Side-chain replacements in a minibinder against a DUF5071 protein

Target, a DUF5071 domain-containing protein from Planctomycetia: MTIDDDLIIRSKFDCEKVDRLIQRGYPAVAAHIPNMFQWLQDMNWPVAKKLAPFLLSIGEPICPEIRRVFDGDDPIWKYWVIVVLLTQLPPELVQPFRPDLERLATSPTPAEQAELLDEAAADLLDQLDSAPN

Starting minibinder, 89 residues: MEEIKKLIREFIAELERKRDEYARAGDALMARKIQSYIEALEELLGEGSEEILKNFEYVLKNAINNHKPLKPIAEAYLARFRKLKEEEQ

Here is the predicted structure of the unmutated complex.
Amino acid sequence: MTIDDDLIIRSKFDCEKVDRLIQRGYPAVAAHIPNMFQWLQDMNWPVAKKLAPFLLSIGEPICPEIRRVFDGDDPIWKYWVIVVLLTQLPPELVQPFRPDLERLATSPTPAEQAELLDEAAADLLDQLDSAPN
Amino acid sequence: MEEIKKLIREFIAELERKRDEYARAGDALMARKIQSYIEALEELLGEGSEEILKNFEYVLKNAINNHKPLKPIAEAYLARFRKLKEEEQ
Repeated sequence: MTIDDDLIIRSKFDCEKVDRLIQRGYPAVAAHIPNMFQWLQDMNWPVAKKLAPFLLSIGEPICPEIRRVFDGDDPIWKYWVIVVLLTQLPPELVQPFRPDLERLATSPTPAEQAELLDEAAADLLDQLDSAPN
Repeated sequence: MEEIKKLIREFIAELERKRDEYARAGDALMARKIQSYIEALEELLGEGSEEILKNFEYVLKNAINNHKPLKPIAEAYLARFRKLKEEEQ
């Protein structure tokens, strides 16, 4: 699928465009997933609040973008991906991120600790360990 | 309406000073958080009157509720904003 310029989100407040993305749906908007993930860097804004549930509804196809976030060095972005996506995805989709979560929980950098990544990762690991199979 | 846009621009200037203060102190993550508010306010200045009124209040409440270093500044601007809204009604 290709990028549709009319569906590129450029404003924190343009929820009408988010609604059009959602209406078009997956797989038609597959090429837009990276742009949608950029907005998760700050969940305080209205477009991000609408995008997170939509990304969850897509499921496994968003996991490559989650991997890209975890391979980067943005602790704020990682925090939000943990708390709004990984906590709600099926546990089998979260298991590949367990090594990243374990490192965050036990060996955070000062920046990661300041952004509460160690706590968020530890809570998610507890959630995974408590989930029924 | 021009009074409210002037208020938004004043708030941007205060946030720019605060962002630079944190950047000089080595707190790049707090500076980035403040930059996100600056960007939201700049986007807002390009919107219509109804959106400006609604979304400026959203930004101010968001800052008050989520970032202690921004709370006193954002509270002052929220009070000034509400007073200007009353004068325009």

The site spanned a loop carrying the target's Lys12 and Phe13, a stretch from Asp42 to Pro46 that included Asn44 and Trp45, and a patch formed by Asp74, Pro75, Ile76, Ala111 and Glu115. The starting binder laid its second helix across all three regions, while its third helix met Phe13, Asn44 and Pro46. All structures and effects on binding described here came from computer prediction, not from experiments.

Mutant 1. Binder alanine 40 was changed to glutamate, and asparagine 62 to tyrosine. Ala40 had rested against the target's Lys12, Phe13 and Trp45, while Asn62 had touched target Asn44 and hydrogen-bonded to its backbone. The result was predicted to be a looser binder than the starting design, which remained the current lead. No reliable docked arrangement emerged. A charged group may have fitted poorly between the aromatic rings, or the tyrosine may have crowded Asn44, but the two effects could not be separated.

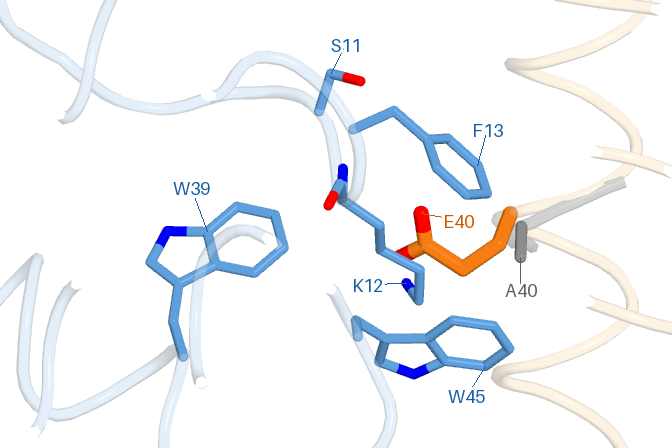
Alanine 40 to glutamate, overlaid on the earlier pose near target Lys12, Phe13 and Trp45, with the old side chain gray, the new one orange and target residues blue. Throughout, dashed lines are the polar contacts of just the one model drawn; some don't hold up in repeat predictions, and the text doesn't count them.

Mutant 2. Glutamate 47, in a binder loop, was changed to methionine. It had only grazed the target's Ser11 and Phe13. With this replacement, the predicted hold on the target tightened greatly, and the mutant became the current lead. Met47 packed against Phe13, probably because a flexible, nonpolar chain covers an aromatic ring better than a carboxylate, which prefers water. Binder Glu43 also gave up its salt bridge to Lys12, gaining a hydrogen bond to Ser11 and contact with Phe13, and binder Tyr58 came to lie against Trp45.

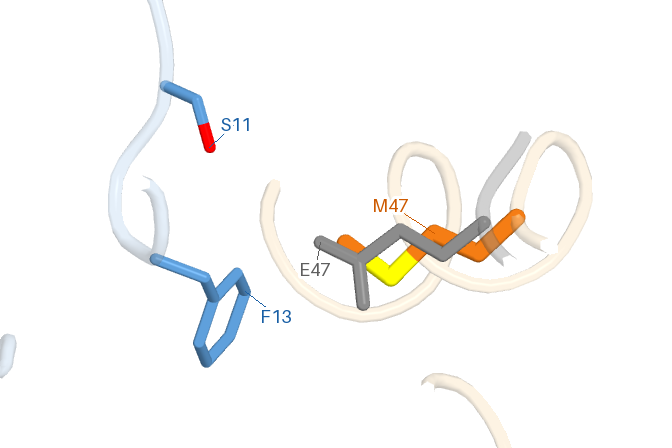
Glutamate 47 to methionine, with target Ser11 and Phe13.

Mutant 3. Binder asparagine 62, the third-helix residue bonded to the backbone of target Asn44, was changed to threonine. This variant was modelled as engaging the target more strongly than the current lead did, and replaced it. Thr62 still touched Asn44 but lacked the backbone bond, while binder Asn66, one turn along the helix, gained a hydrogen bond to that residue. The shorter side chain may have made room for this new pairing.

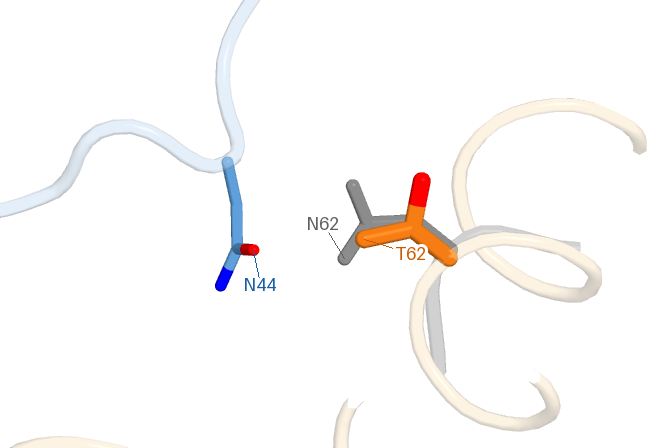
Asparagine 62 to threonine, with target Asn44.

Mutant 4. Binder leucine 44, which lay against the target's Phe13 from the second helix, was changed to arginine. The mutant was computed to be a far looser binder than the current lead and was set aside. It could not be placed on the target with confidence. A long, charged side chain probably disrupted the nonpolar surface around Phe13.

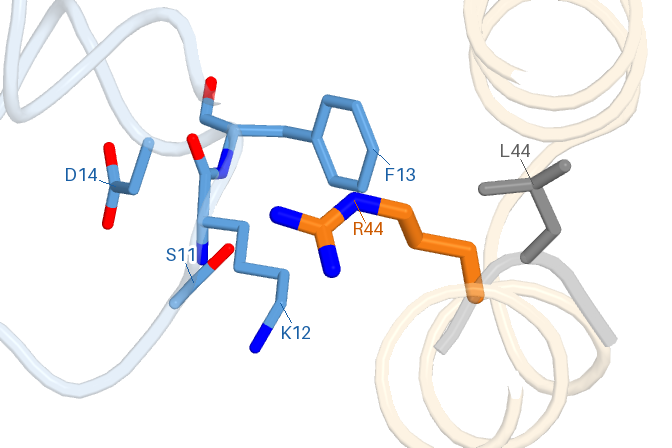
Leucine 44 to arginine, overlaid on the earlier pose near target Ser11, Lys12, Phe13 and Asp14.

Mutant 5. Binder leucine 29, which covered the target's Pro75, Ile76 and Glu115, was changed to serine. The modelled hold loosened, so the current lead was kept. Ser29 made a hydrogen bond to Glu115 but no longer reached Pro75 or Ile76. A polar bond near the solvent apparently did not repay the lost hydrophobic packing.

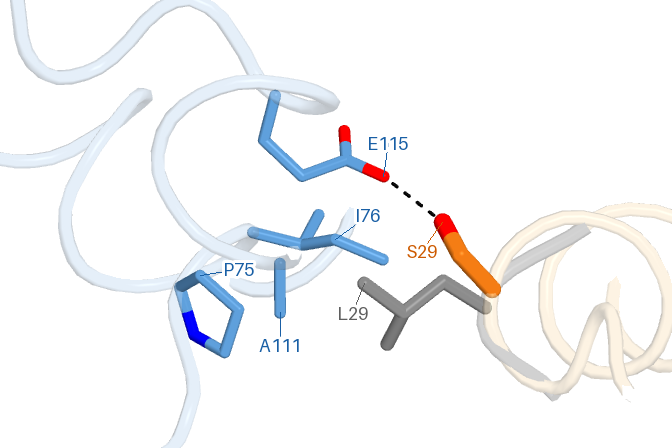
Leucine 29 to serine, with target Pro75, Ile76, Ala111 and Glu115.

Mutant 6. Glutamate 86, in the binder's fourth helix, was changed to alanine. It had made no lasting contact with the target. The variant was predicted to engage the target about as strongly as the current lead did, and was not carried forward. Ala86 also stayed clear of the target, which likely explained why removing the charge mattered little.

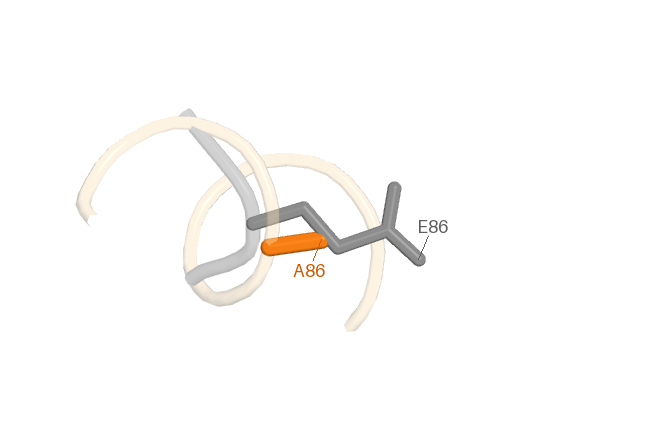
Glutamate 86 to alanine, with no target residue near enough to draw.

Mutant 7. Binder tyrosine 37 was changed to serine, and glutamate 43 to aspartate. Tyr37 had leaned on the target's Trp45. Glu43 had lain along Ser11 and Phe13, hydrogen-bonding to Ser11 and the backbone of Lys12. The pair gave a far looser predicted binder than the current lead and was dropped. Its position on the target was uncertain. Serine removed an aromatic partner for Trp45, and aspartate kept the charge but shortened the reach, so either could have contributed.

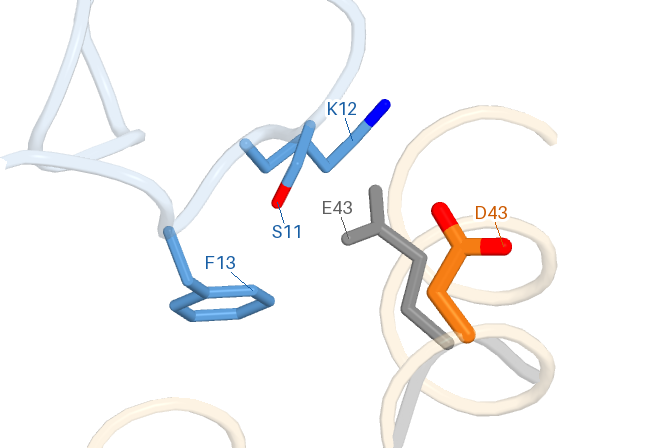
Glutamate 43 to aspartate, overlaid on the earlier pose near target Ser11, Lys12 and Phe13.

Mutant 8. Serine 49, in the binder's third helix and without a steady partner on the target, was changed to alanine. The computed hold was essentially unchanged, and the current lead stayed. Ala49 found no partner either, suggesting that the hydroxyl had been unimportant to the interface.

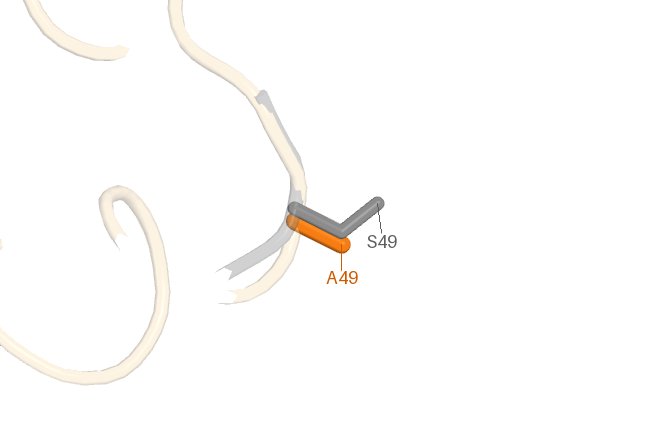
Serine 49 to alanine, with no target residue near enough to draw.

Mutant 9. Binder glutamate 43, which bonded to target Ser11 and the Lys12 backbone and touched Phe13, was changed to asparagine. This variant was predicted to engage the target far less strongly than the current lead did, and was discarded. The binder took up a different pose, with Asn43 hydrogen-bonded to target Gln113. The shorter, neutral side chain probably could not anchor the helix to the Ser11 loop as glutamate had.

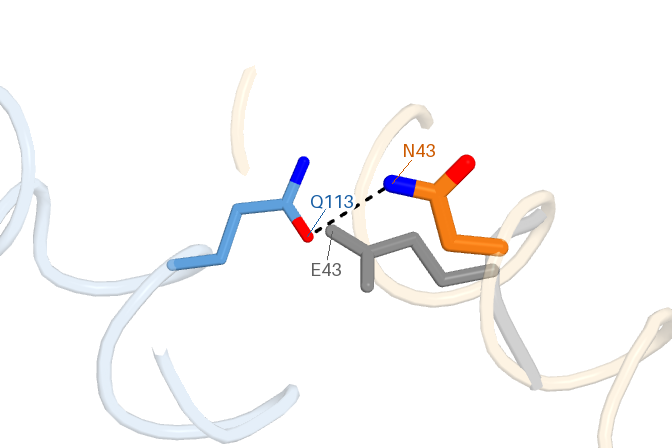
Glutamate 43 to asparagine, with the earlier binder overlaid on the mutant's pose and target Gln113 drawn.

Mutant 10. Lysine 6, in the binder's first helix, was changed to arginine, and histidine 67, in a loop, to glutamine. Neither had touched the target consistently. The result was modelled as a tighter binder than the current lead, and both replacements were carried forward. Arg6 remained off the interface, and Gln67 only brushed target Asn44. These contacts did not explain the gain, and neither replacement could be credited alone.

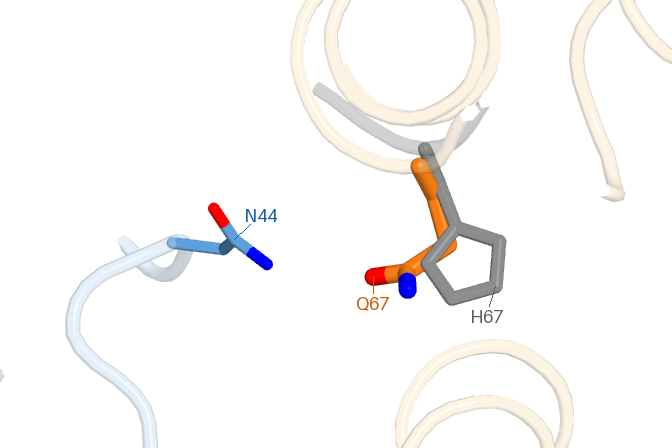
Histidine 67 to glutamine, with target Asn44.

Mutant 11. Binder tyrosine 58 was changed to isoleucine. From the third helix it had packed against the target's Trp45 and Pro46 and hydrogen-bonded to the backbone of Asn44. The predicted hold loosened sharply, and the current lead was retained. No dependable complex was obtained. Isoleucine is hydrophobic but has neither a flat ring nor a hydroxyl, so it probably could not reproduce the packing or the bond.

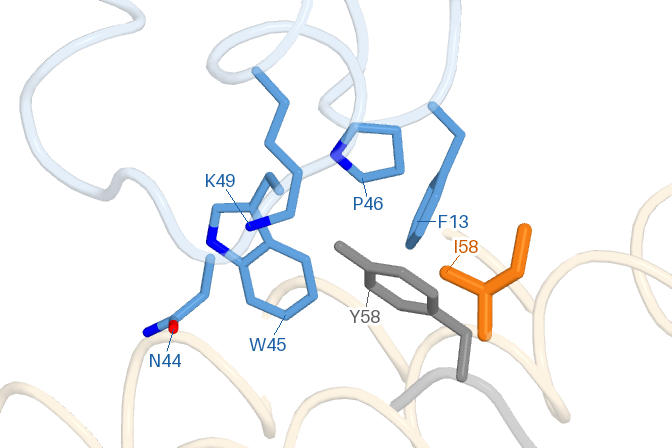
Tyrosine 58 to isoleucine, with target Asn44, Trp45 and Pro46.

Mutant 12. Binder asparagine 55 was changed to tyrosine, and tyrosine 58 to leucine. Asn55 had touched the target's Phe13, and Tyr58 had contacted Asn44, Trp45 and Pro46. The variant was computed to engage the target far less strongly than the current lead did, and was not kept. Its docking was unresolved. Losing Tyr58 may have been enough, as in mutant 11, but the effect of a bulky ring at position 55 remained unknown.

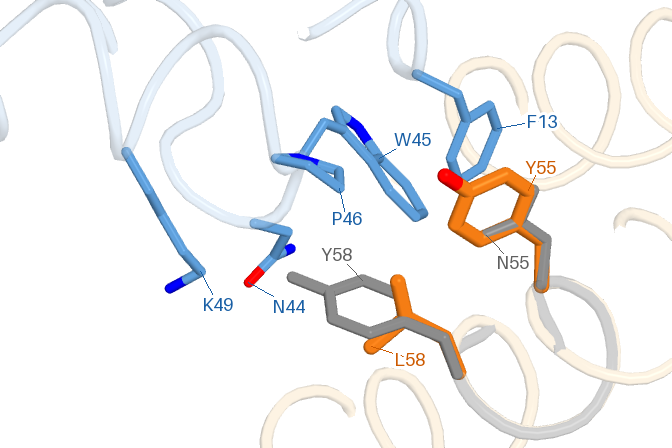
Tyrosine 58 to leucine and asparagine 55 to tyrosine, overlaid on the earlier pose near target Phe13, Asn44, Trp45 and Pro46.

Mutant 13. Binder alanine 40, tucked against the target's Lys12, Phe13 and Trp45, was changed to lysine. This gave a far looser predicted binder than the current lead, which stood. The model found no convincing placement. Together with the glutamate in mutant 1, this suggested a space too tight and too nonpolar for a long side chain of either charge, although only lysine was tested alone.

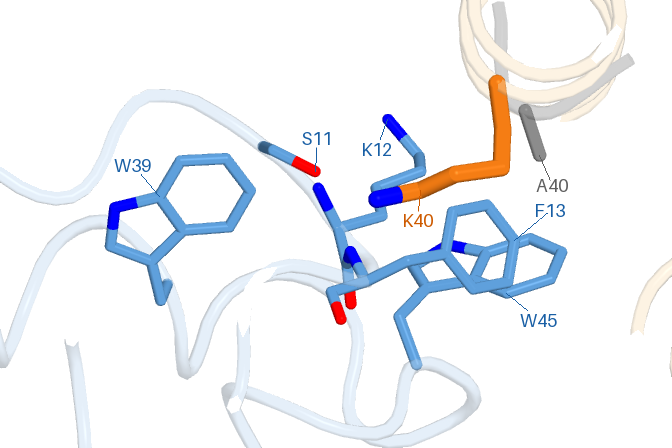
Alanine 40 to lysine, overlaid on the earlier pose near target Lys12, Phe13 and Trp45.

Mutant 14. Binder lysine 33 was changed to arginine, and serine 36 to asparagine. Lys33 had lain on the target's Ile76 and formed a salt bridge with Glu115, while Ser36 had hydrogen-bonded to Asp42 and Trp45. The modelled hold loosened, and the pair was left behind. Arg33 kept the salt bridge but left Ile76. Asn36 touched and bonded to Asp42 but lost Trp45, as did binder Val59. The larger side chains may have eased the binder away from these surfaces, though their separate shares were unclear.

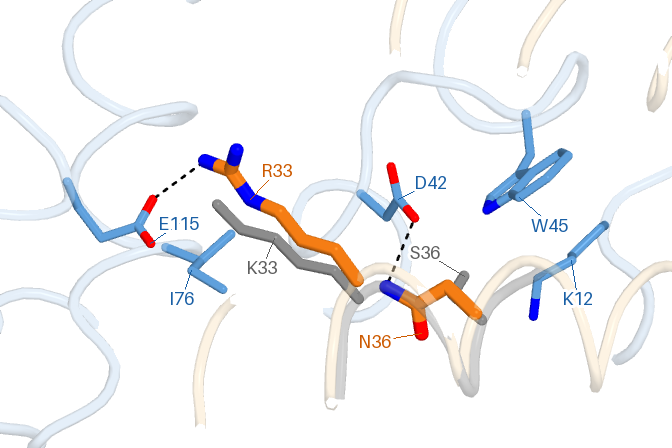
Serine 36 to asparagine and lysine 33 to arginine, with target Asp42, Trp45, Ile76 and Glu115.

Mutant 15. Binder leucine 44, in contact with the target's Phe13, was changed to glutamine. The variant was predicted to engage the target far less strongly than the current lead did, and was passed over. It had no well-defined bound position. Since neutral glutamine fared as poorly as arginine, the likely cause was the loss of leucine's branched, nonpolar surface rather than charge alone.

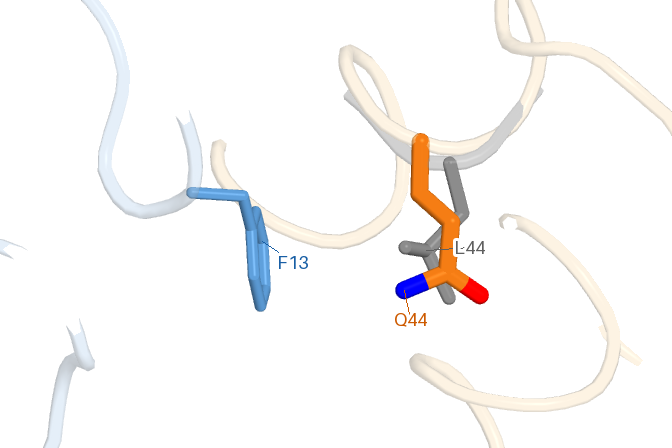
Leucine 44 to glutamine, overlaid on the earlier pose near target Phe13.

Mutant 16. Binder lysine 33 was changed to glutamine, and glutamate 43 to histidine. Lys33 had contacted the target's Ile76 and Glu115, and Glu43 had held the loop from Ser11 to Phe13. The mutant was computed to be a far looser binder than the current lead and was not adopted. No trustworthy pose was found. Glutamine could not form a salt bridge, and histidine probably could not match glutamate's hydrogen bonds, but neither was tested separately.

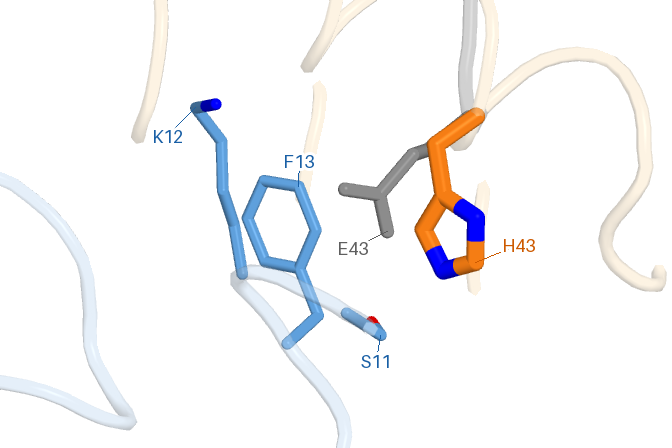
Glutamate 43 to histidine, overlaid on the earlier pose near target Ser11, Lys12 and Phe13.

The best design overall was mutant 10, carrying Arg6, Met47, Thr62 and Gln67. It was predicted to bind far more strongly than the starting design, with a confidently modelled interface.

Final sequence: MEEIKRLIREFIAELERKRDEYARAGDALMARKIQSYIEALEELLGMGSEEILKNFEYVLKTAINNQKPLKPIAEAYLARFRKLKEEEQ

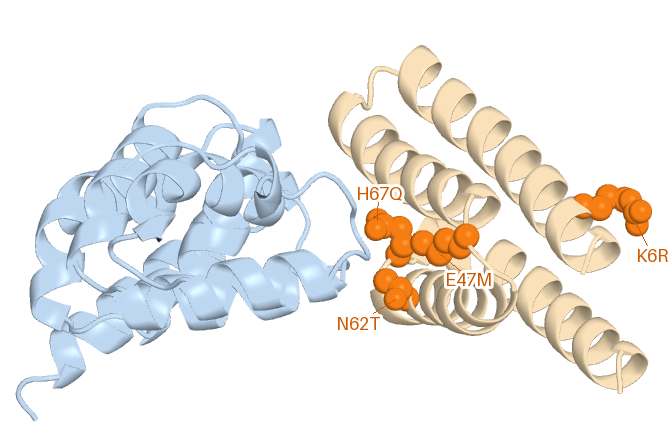
The final complex, with the target pale blue, the binder pale orange and side chains that differ from the start as orange spheres.

The predictions favored a binder that enclosed the target's Phe13 and Trp45. They preferred nonpolar leucine and methionine at binder positions 44 and 47, a small alanine at 40, and a glutamate at 43 long enough to reach Ser11 and the Lys12 backbone. At 58 they favored tyrosine, which combined packing on Trp45 and Pro46 with a bond to the Asn44 backbone. Compact threonine at 62, alongside Asn66, suited target Asn44, and leucine at 29 suited Pro75 and Ile76.

Binder Lys33, Ser36 and Tyr37 also appeared worth keeping, though they were only replaced in pairs, while the salt bridges from binder Arg32 to Asp74 and Glu39 to Lys12 went untested. Positions 49 and 86 tolerated alanine. The predictions argued against long charged side chains at 40, polar ones at 29 or 44, aliphatic substitutes at 58, and each alternative tried for Glu43.